Q: The target is a DUF86-containing protein from Aquihabitans daechungensis: MSPRTEKERLEDILGRIARIKVAETALLEAADDQEKAAVAFDAILYNLMVIGEAVKALGVELKARNGKTPWKDVAGMRDILTHHYFRVSGEVVMATVDKPLAELRDACKAELDL

The starting binder is a nanobody: QVQLQESGGGLEQPGGSLRLSCATSGVTFYEASIGWYRQAPGKQRELVATFILGSITIYADFVEGRFTISRDNAKNTVYLQMNGLRPEDTAVYYCHALLVPDDTDDSDDYWGQGTQVTVSS

The two are predicted to dock like this:
Amino acid sequence: MSPRTEKERLEDILGRIARIKVAETALLEAADDQEKAAVAFDAILYNLMVIGEAVKALGVELKARNGKTPWKDVAGMRDILTHHYFRVSGEVVMATVDKPLAELRDACKAELDL
Amino acid sequence: QVQLQESGGGLEQPGGSLRLSCATSGVTFYEASIGWYRQAPGKQRELVATFILGSITIYADFVEGRFTISRDNAKNTVYLQMNGLRPEDTAVYYCHALLVPDDTDDSDDYWGQGTQVTVSS
Repeated sequence: MSPRTEKERLEDILGRIARIKVAETALLEAADDQEKAAVAFDAILYNLMVIGEAVKALGVELKARNGKTPWKDVAGMRDILTHHYFRVSGEVVMATVDKPLAELRDACKAELDL
Repeated sequence: QVQLQESGGGLEQPGGSLRLSCATSGVTFYEASIGWYRQAPGKQRELVATFILGSITIYADFVEGRFTISRDNAKNTVYLQMNGLRPEDTAVYYCHALLVPDDTDDSDDYWGQGTQVTVSS
């Protein structure tokens, strides 16, 4: 019922990034199993959506303190992958998300003093 | 407003070449992706080639190395060089961009009007 705090949003983002790393491993391990690959890819998309919503709710001052964080890349990642979902490939996923998510993770850890 | 304007379509023979251009104009947004889709009569729109995050390229499998996406940032223009054209490449080709406005963390879709490519059989 209470609105999420900014700390809680940062923690949610970190948890979702970790979930995406697990799903990337599952995607690579699926190999030619298209059903397993699709499930792993859907998990990546879902967690990117949650990250995007949490990032939208972060305050302007927090984002200003973290000017090197690629906020615009984070905002675009889910929609990039959605336009290419019929090409479920670990290479495409990693090329799209790994660097922006690493930068976002680092900013979240810094803001949480982790 | 953002506008995408395609050009370069036309009629070509099998094995021929065309170069499509997509010029962007209007407000400068962050470009999360920009590239090309096509839609043949009676079929769904499908990806041909796109840039993501400024430099990473993705091609559809049916391209088979025949098409090349490139860009000229000084002209705000993205190109699709189409070589080895086949009758099944006949379609309307659309420029598409995902843009992120400076004042939000949301992306939005933008489409051009399309340019017809026809490859005779």

Where is the site?

A: It is mostly helical, taking in target Lys56, the stretch from Lys72 to His84, loop residues Arg87 and Val88, and the stretch from Val92 to Pro100. Numbering is sequential along each chain, not by an antibody scheme. All structures and binding effects here are computed estimates, unconfirmed by experiment.

Q: Is the binder weaker or stronger with Leu53Gln, in CDR2?

A: Weaker, by prediction. A hydrophobic side chain becomes a polar amide, but neither version has a reliable placement on the target, so contacts cannot explain the drop. The starting sequence remains the template, meaning the best design so far.

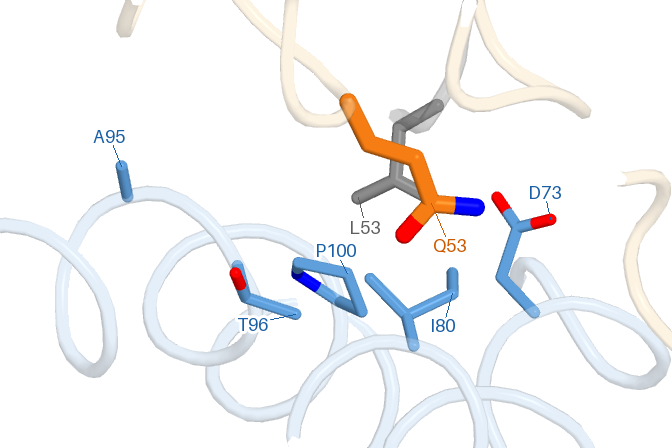
Leu53Gln is shown near target Asp73, Ile80 and Thr96, with the old side chain gray, the new one orange and target residues blue. These views use one predicted model apiece and draw its polar contacts as dashes; the text counts only contacts that most of the models share.

Q: What happens to binding in the Ile52Tyr variant?

A: It likely goes down. This mutation puts a larger, aromatic side chain into CDR2, but the binding geometry is still too uncertain to supply a reason. The template keeps Ile52.

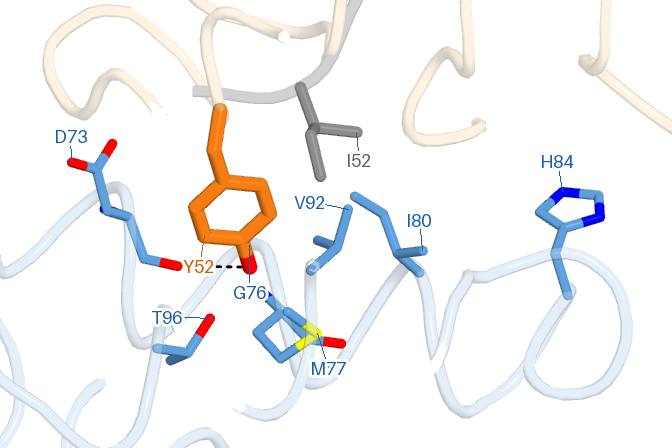
Ile52Tyr is shown with target residues including Ile80, His84 and Val92.

Q: Does Ser33Ile/Thr50Ser disrupt association with the target?

A: Yes, association is predicted to suffer. CDR1 trades a small hydroxyl side chain for a branched hydrocarbon, and CDR2 loses a methyl group. With no dependable pose and both changes made together, neither can be blamed. Both are dropped.

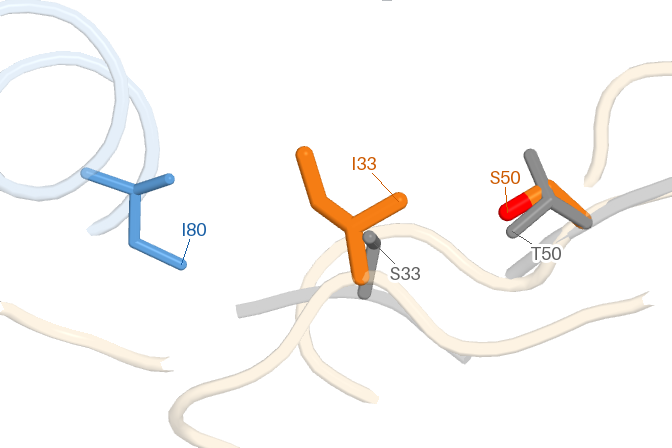
Ser33Ile/Thr50Ser is shown near target Ile80, with the old binder laid onto the new pose.

Q: How does Val100Gln rate: helpful, harmful or neutral?

A: Helpful, in the predictions. The binder now settles into a credible pose, with Gln100 in CDR3 hydrogen bonding to target Lys72. Glutamine offers reach and a polar tip that valine lacks, which may help locate the loop. This becomes the template.

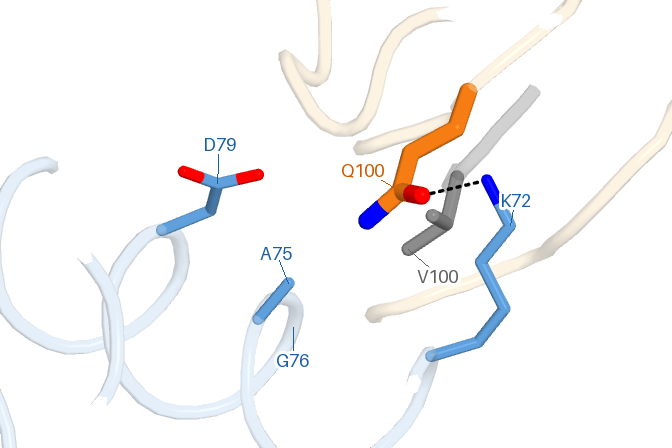
Val100Gln is shown with target Lys72, Ala75, Gly76 and Asp79.

Q: Would Tyr30His/Ala32Tyr, both in CDR1, help or hurt the interaction?

A: It is expected to help, and both are kept. Binder His30 still rests against target Lys72 and hydrogen bonds to Asp73, but lacks Tyr30's bond to the Lys72 backbone. Binder Tyr32 now supplies that bond and packs against Lys72, while retaining alanine's contacts with target Gly76 and Ile80. Glycine's missing side chain plausibly leaves room for the ring.

The pose also shifts. Binder Leu47 and Ile52 gain contacts with target Arg87 and His84, respectively, while binder Tyr37, Leu53 and Asp105 lose theirs with target Tyr85, Gly76 and Lys56. The credit belongs to the pair.

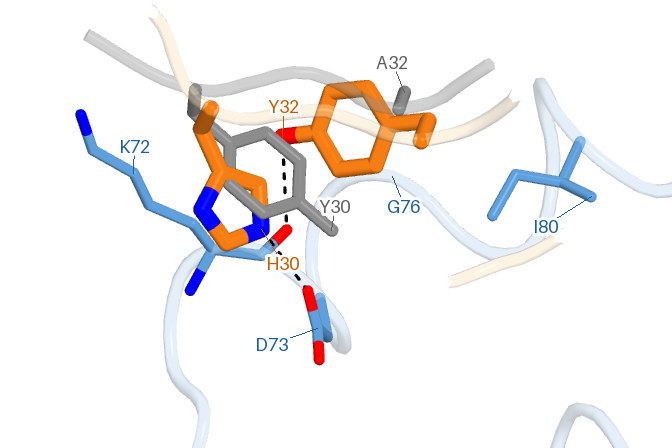
Tyr30His/Ala32Tyr is shown with target Lys72, Asp73, Gly76 and Ile80.

Q: Weaker or stronger: the binder with Gly54Arg?

A: Stronger, as modelled, so Arg54 joins the template. Neither residue holds a steady contact with the target from this CDR2 position, leaving the gain unexplained.

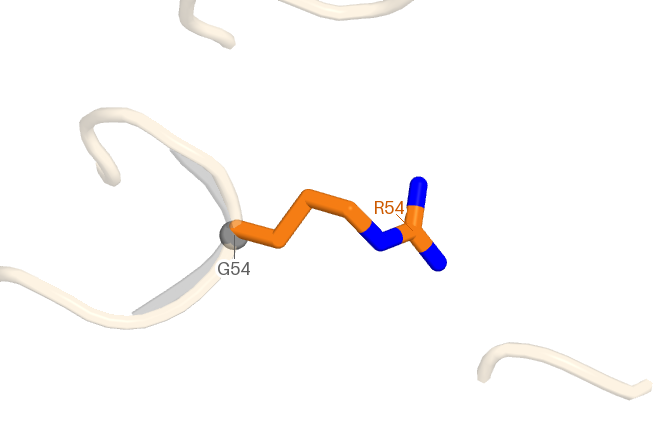
Gly54Arg is shown with no target residue close enough to draw.

Q: What happens to binding with His96Leu/Asp109Ser?

A: It likely falls sharply. In the template, CDR3 residues His96 and Asp109 both hydrogen bond to target His83, and His96 also packs against it. The variant has no reliable pose. Disturbing both partners of His83 may remove an anchor, though this trial cannot separate their roles. The template stands.

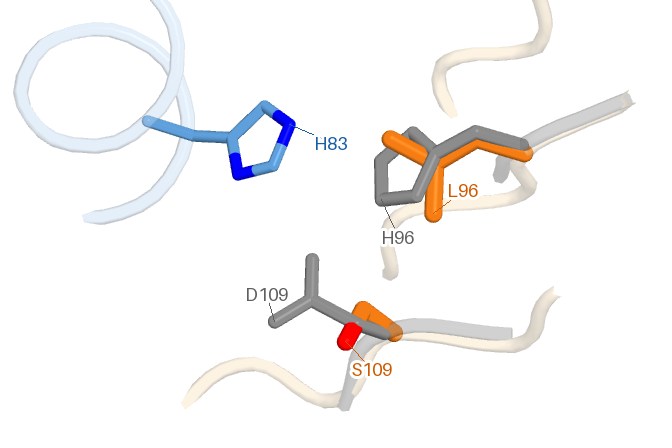
His96Leu/Asp109Ser is shown beside target His83, with the variant laid onto the earlier pose.

Q: Does Asp109Leu disrupt association?

A: No, it is predicted to promote it, and Leu109 is carried forward. The hydrogen bond to target His83 gives way to packing, suggesting that this histidine ring suits a nonpolar neighbor here. Binder Arg54 also gains a salt bridge with target Asp73, which may contribute.

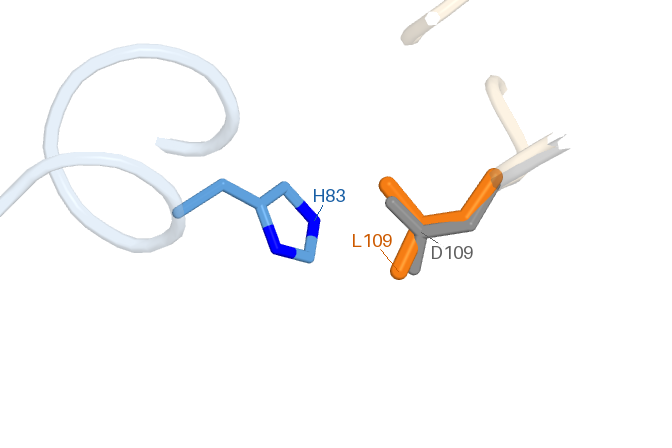
Asp109Leu is shown beside target His83.

Q: Is Leu109Glu helpful, harmful or neutral?

A: Harmful, by prediction, so Leu109 stays. Glutamate both packs against target His83 and hydrogen bonds to it, while binder Leu53 loses contact with target Thr96. Since leucine outperforms both acidic residues, the hydrogen bond may not repay the cost of stripping water from a carboxylate.

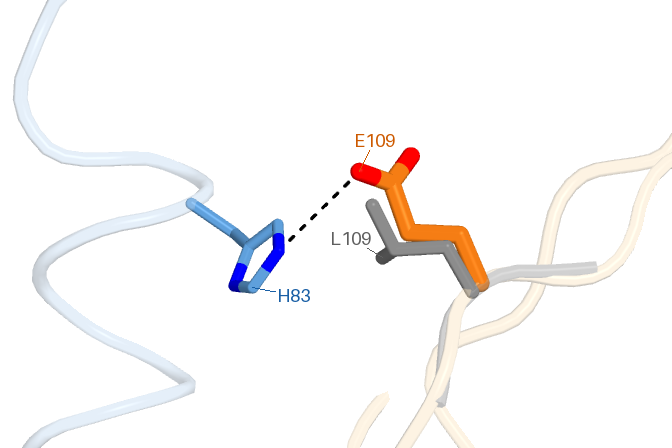
Leu109Glu is shown beside target His83.

Q: Would Tyr32Ser help or hurt?

A: It is expected to hurt badly. Serine still touches target Ile80, but loses the packing against Lys72 and Gly76 and the bond to the Lys72 backbone. Binder Asp102 also loses its salt bridge to that lysine. Serine's hydroxyl probably cannot reach where tyrosine's does, and the template keeps Tyr32.

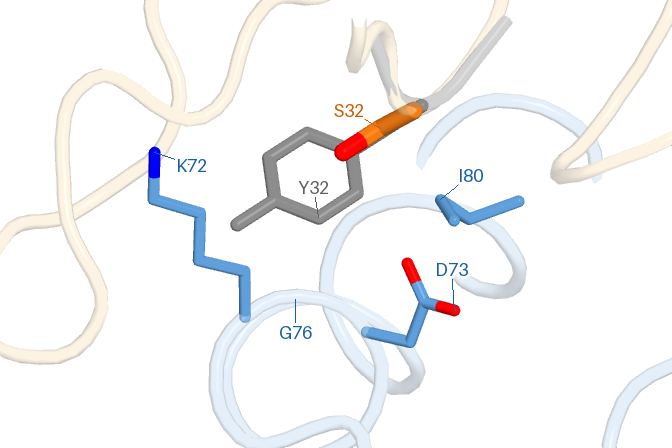
Tyr32Ser is shown with target Lys72, Asp73, Gly76 and Ile80.

Q: Is the binder weaker or stronger with Leu53Asn?

A: Much weaker, as computed. Binder Leu53 lies against target Asp73, Ile80 and Thr96, whereas asparagine only grazes the latter two. A polar amide seems a poor substitute for leucine's hydrocarbon surface on this patch, so the mutation is dropped.

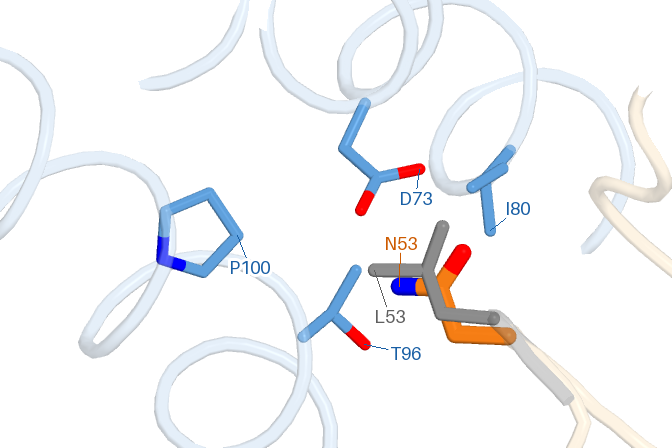
Leu53Asn is shown with target Asp73, Ile80, Thr96 and Pro100.

Q: What happens to binding in the Asp106Trp variant?

A: It likely stays put. CDR3 gives up a salt bridge to target Lys56, and tryptophan finds no lasting contact in return. That bridge may contribute little, as is common for charge pairs exposed to water. With no gain, the template is unchanged.

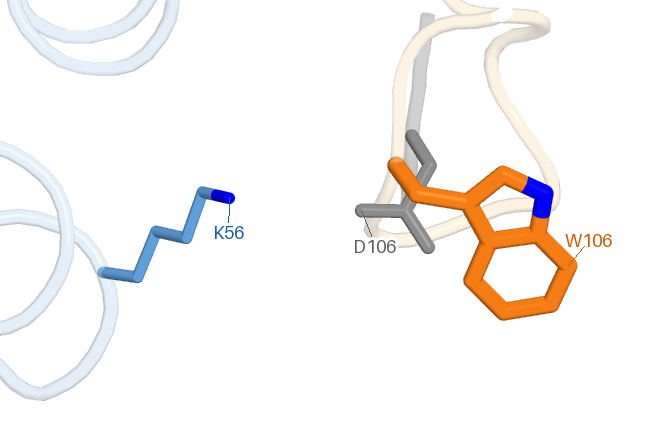
Asp106Trp is shown near target Lys56.

Q: Does Ile52Leu/Leu109Glu disrupt association?

A: Yes, severely, according to the predictions, and neither is kept. Binder Ile52 contacts target Ile80 and His84, but Leu52 retains only Ile80. Binder Glu109 again adds a hydrogen bond to its packing against target His83, and binder Asp102 loses its bridge to target Lys72. Leu109Glu alone costs less, suggesting that isoleucine's branching at 52 matters for the fit.

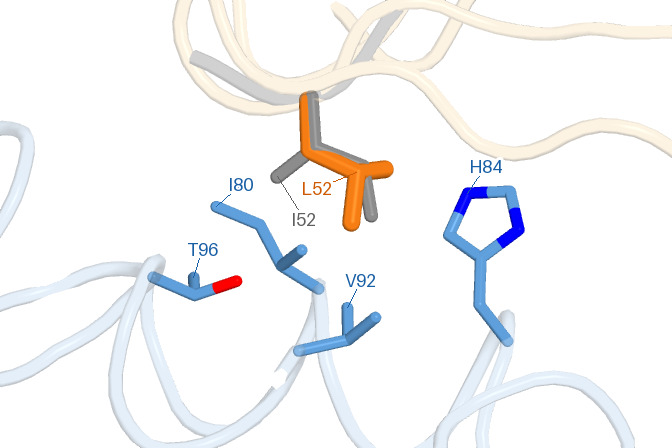
Ile52Leu is shown with target Ile80, His84, Val92 and Thr96.

Q: How does Ile58Tyr/Thr104Asp rate: helpful, harmful or neutral?

A: About neutral, as modelled, so the template stands. In CDR2, Tyr58 keeps isoleucine's contact with target Val92 and adds Phe86. Position 104 in CDR3 has no steady target partner either way. Meanwhile, binder Ile52 loses target Ile80 and His84, and binder Asp102 loses target Lys72, so gains and losses may cancel.

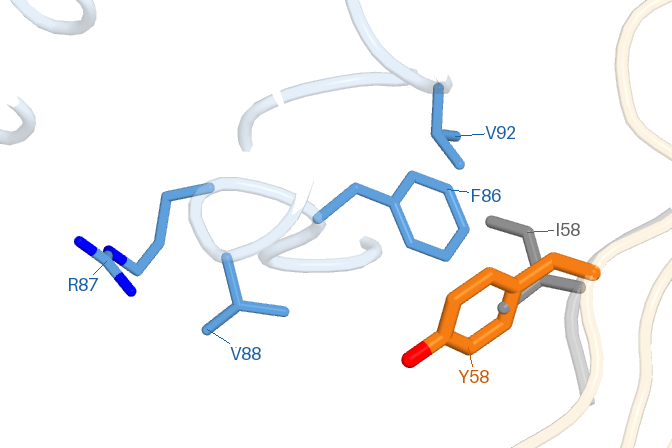
Ile58Tyr is shown with target Phe86, Arg87, Val88 and Val92.

Q: Would Leu53Val help or hurt the interaction?

A: It is predicted to hurt greatly. Where leucine spans target Asp73, Ile80 and Thr96, the valine variant cannot be placed with confidence. Valine is nonpolar but shorter, and branches nearer the backbone. Taken with glutamine and asparagine, this suggests that both shape and hydrophobicity count. Leu53 stays.

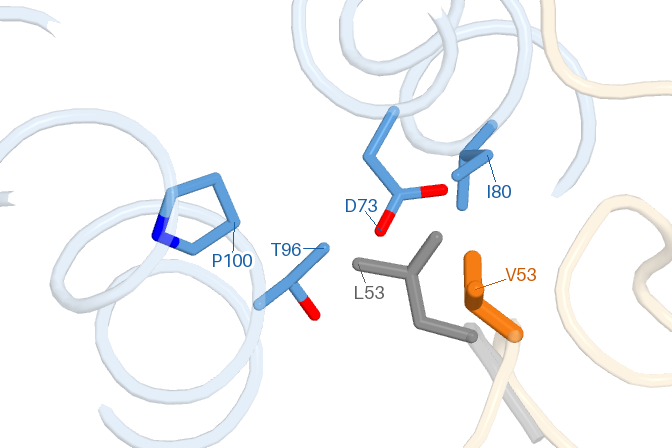
Leu53Val is shown near target Asp73, Ile80 and Thr96, with the variant laid onto the earlier pose.

Q: Weaker or stronger: the binder with Tyr32Trp?

A: Far weaker, by prediction. Tryptophan still covers target Gly76 and Ile80 but loses both the packing and the backbone bond at Lys72. Binder Asp102, Asp106 and Ser107 also lose their polar links to target Lys72, Lys56 and Asp79, respectively. Given serine's result, the position appears to need tyrosine's ring and hydroxyl together, and Tyr32 remains.

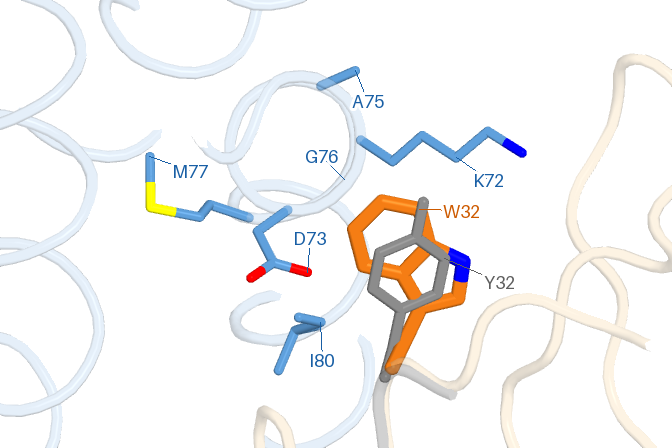
Tyr32Trp is shown with target residues including Lys72, Gly76 and Ile80.

Q: What happens to binding with Leu98Asn?

A: It likely drops steeply. Leu98 in CDR3 sits against target Asp79, Ile80 and His83, and with asparagine no dependable pose emerges. The amide probably cannot replace that nonpolar packing in the middle of the site, so the template keeps leucine.

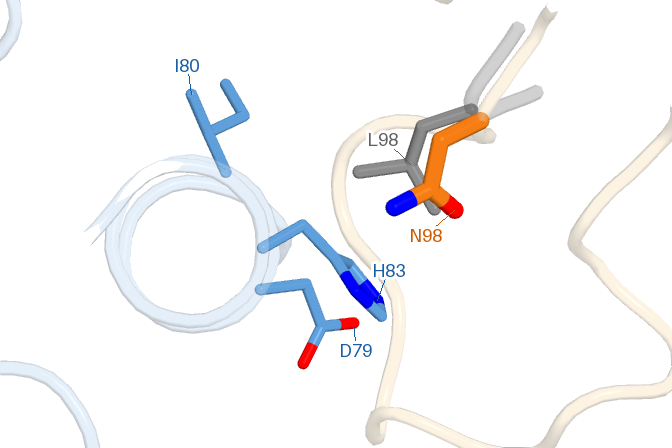
Leu98Asn is shown near target Asp79, Ile80 and His83, with the variant laid onto the earlier pose.

Q: Which design comes out best overall?

A: The one carrying Tyr30His/Ala32Tyr/Gly54Arg/Val100Gln/Asp109Leu. Its predicted binding is far better than the start's, with moderate confidence in the interface.

Its sequence is: QVQLQESGGGLEQPGGSLRLSCATSGVTFHEYSIGWYRQAPGKQRELVATFILRSITIYADFVEGRFTISRDNAKNTVYLQMNGLRPEDTAVYYCHALLQPDDTDDSDLYWGQGTQVTVSS

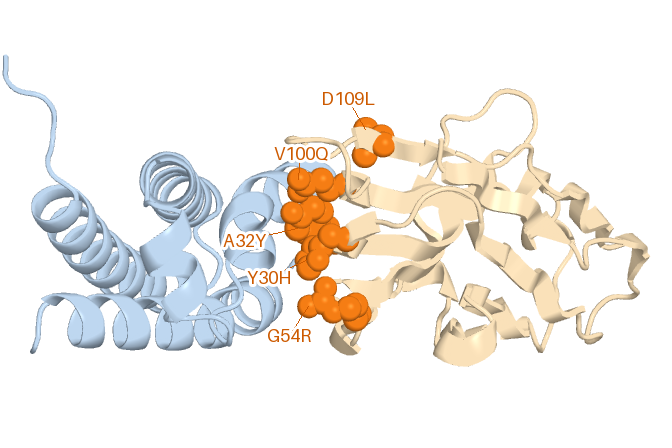
The final complex is shown with the target pale blue, the binder pale orange and side chains differing from the start as orange spheres.

Q: What does this target want from a binder?

A: The predictions favor closely fitted packing around target Ile80. That means tyrosine at binder position 32, which also reaches the target's Lys72 backbone, isoleucine at 52, and leucines at 53 and 98. Beside target His83, they favor leucine at 109 over an acidic residue.

Polar contacts surround this core: binder His30 and Arg54 meet target Asp73, binder Asp102 meets target Lys72, and binder Ser33 meets target His84. Glutamine is favored over valine at binder position 100, although its bond to target Lys72 is not among the final contacts.

Binder position 106 appears tolerant, as do 58 and 104 when changed together. The predictions argue against polar replacements for the core leucines, and against assuming that similar side chains are interchangeable: valine at 53 and tryptophan at 32 each bring a large computed loss.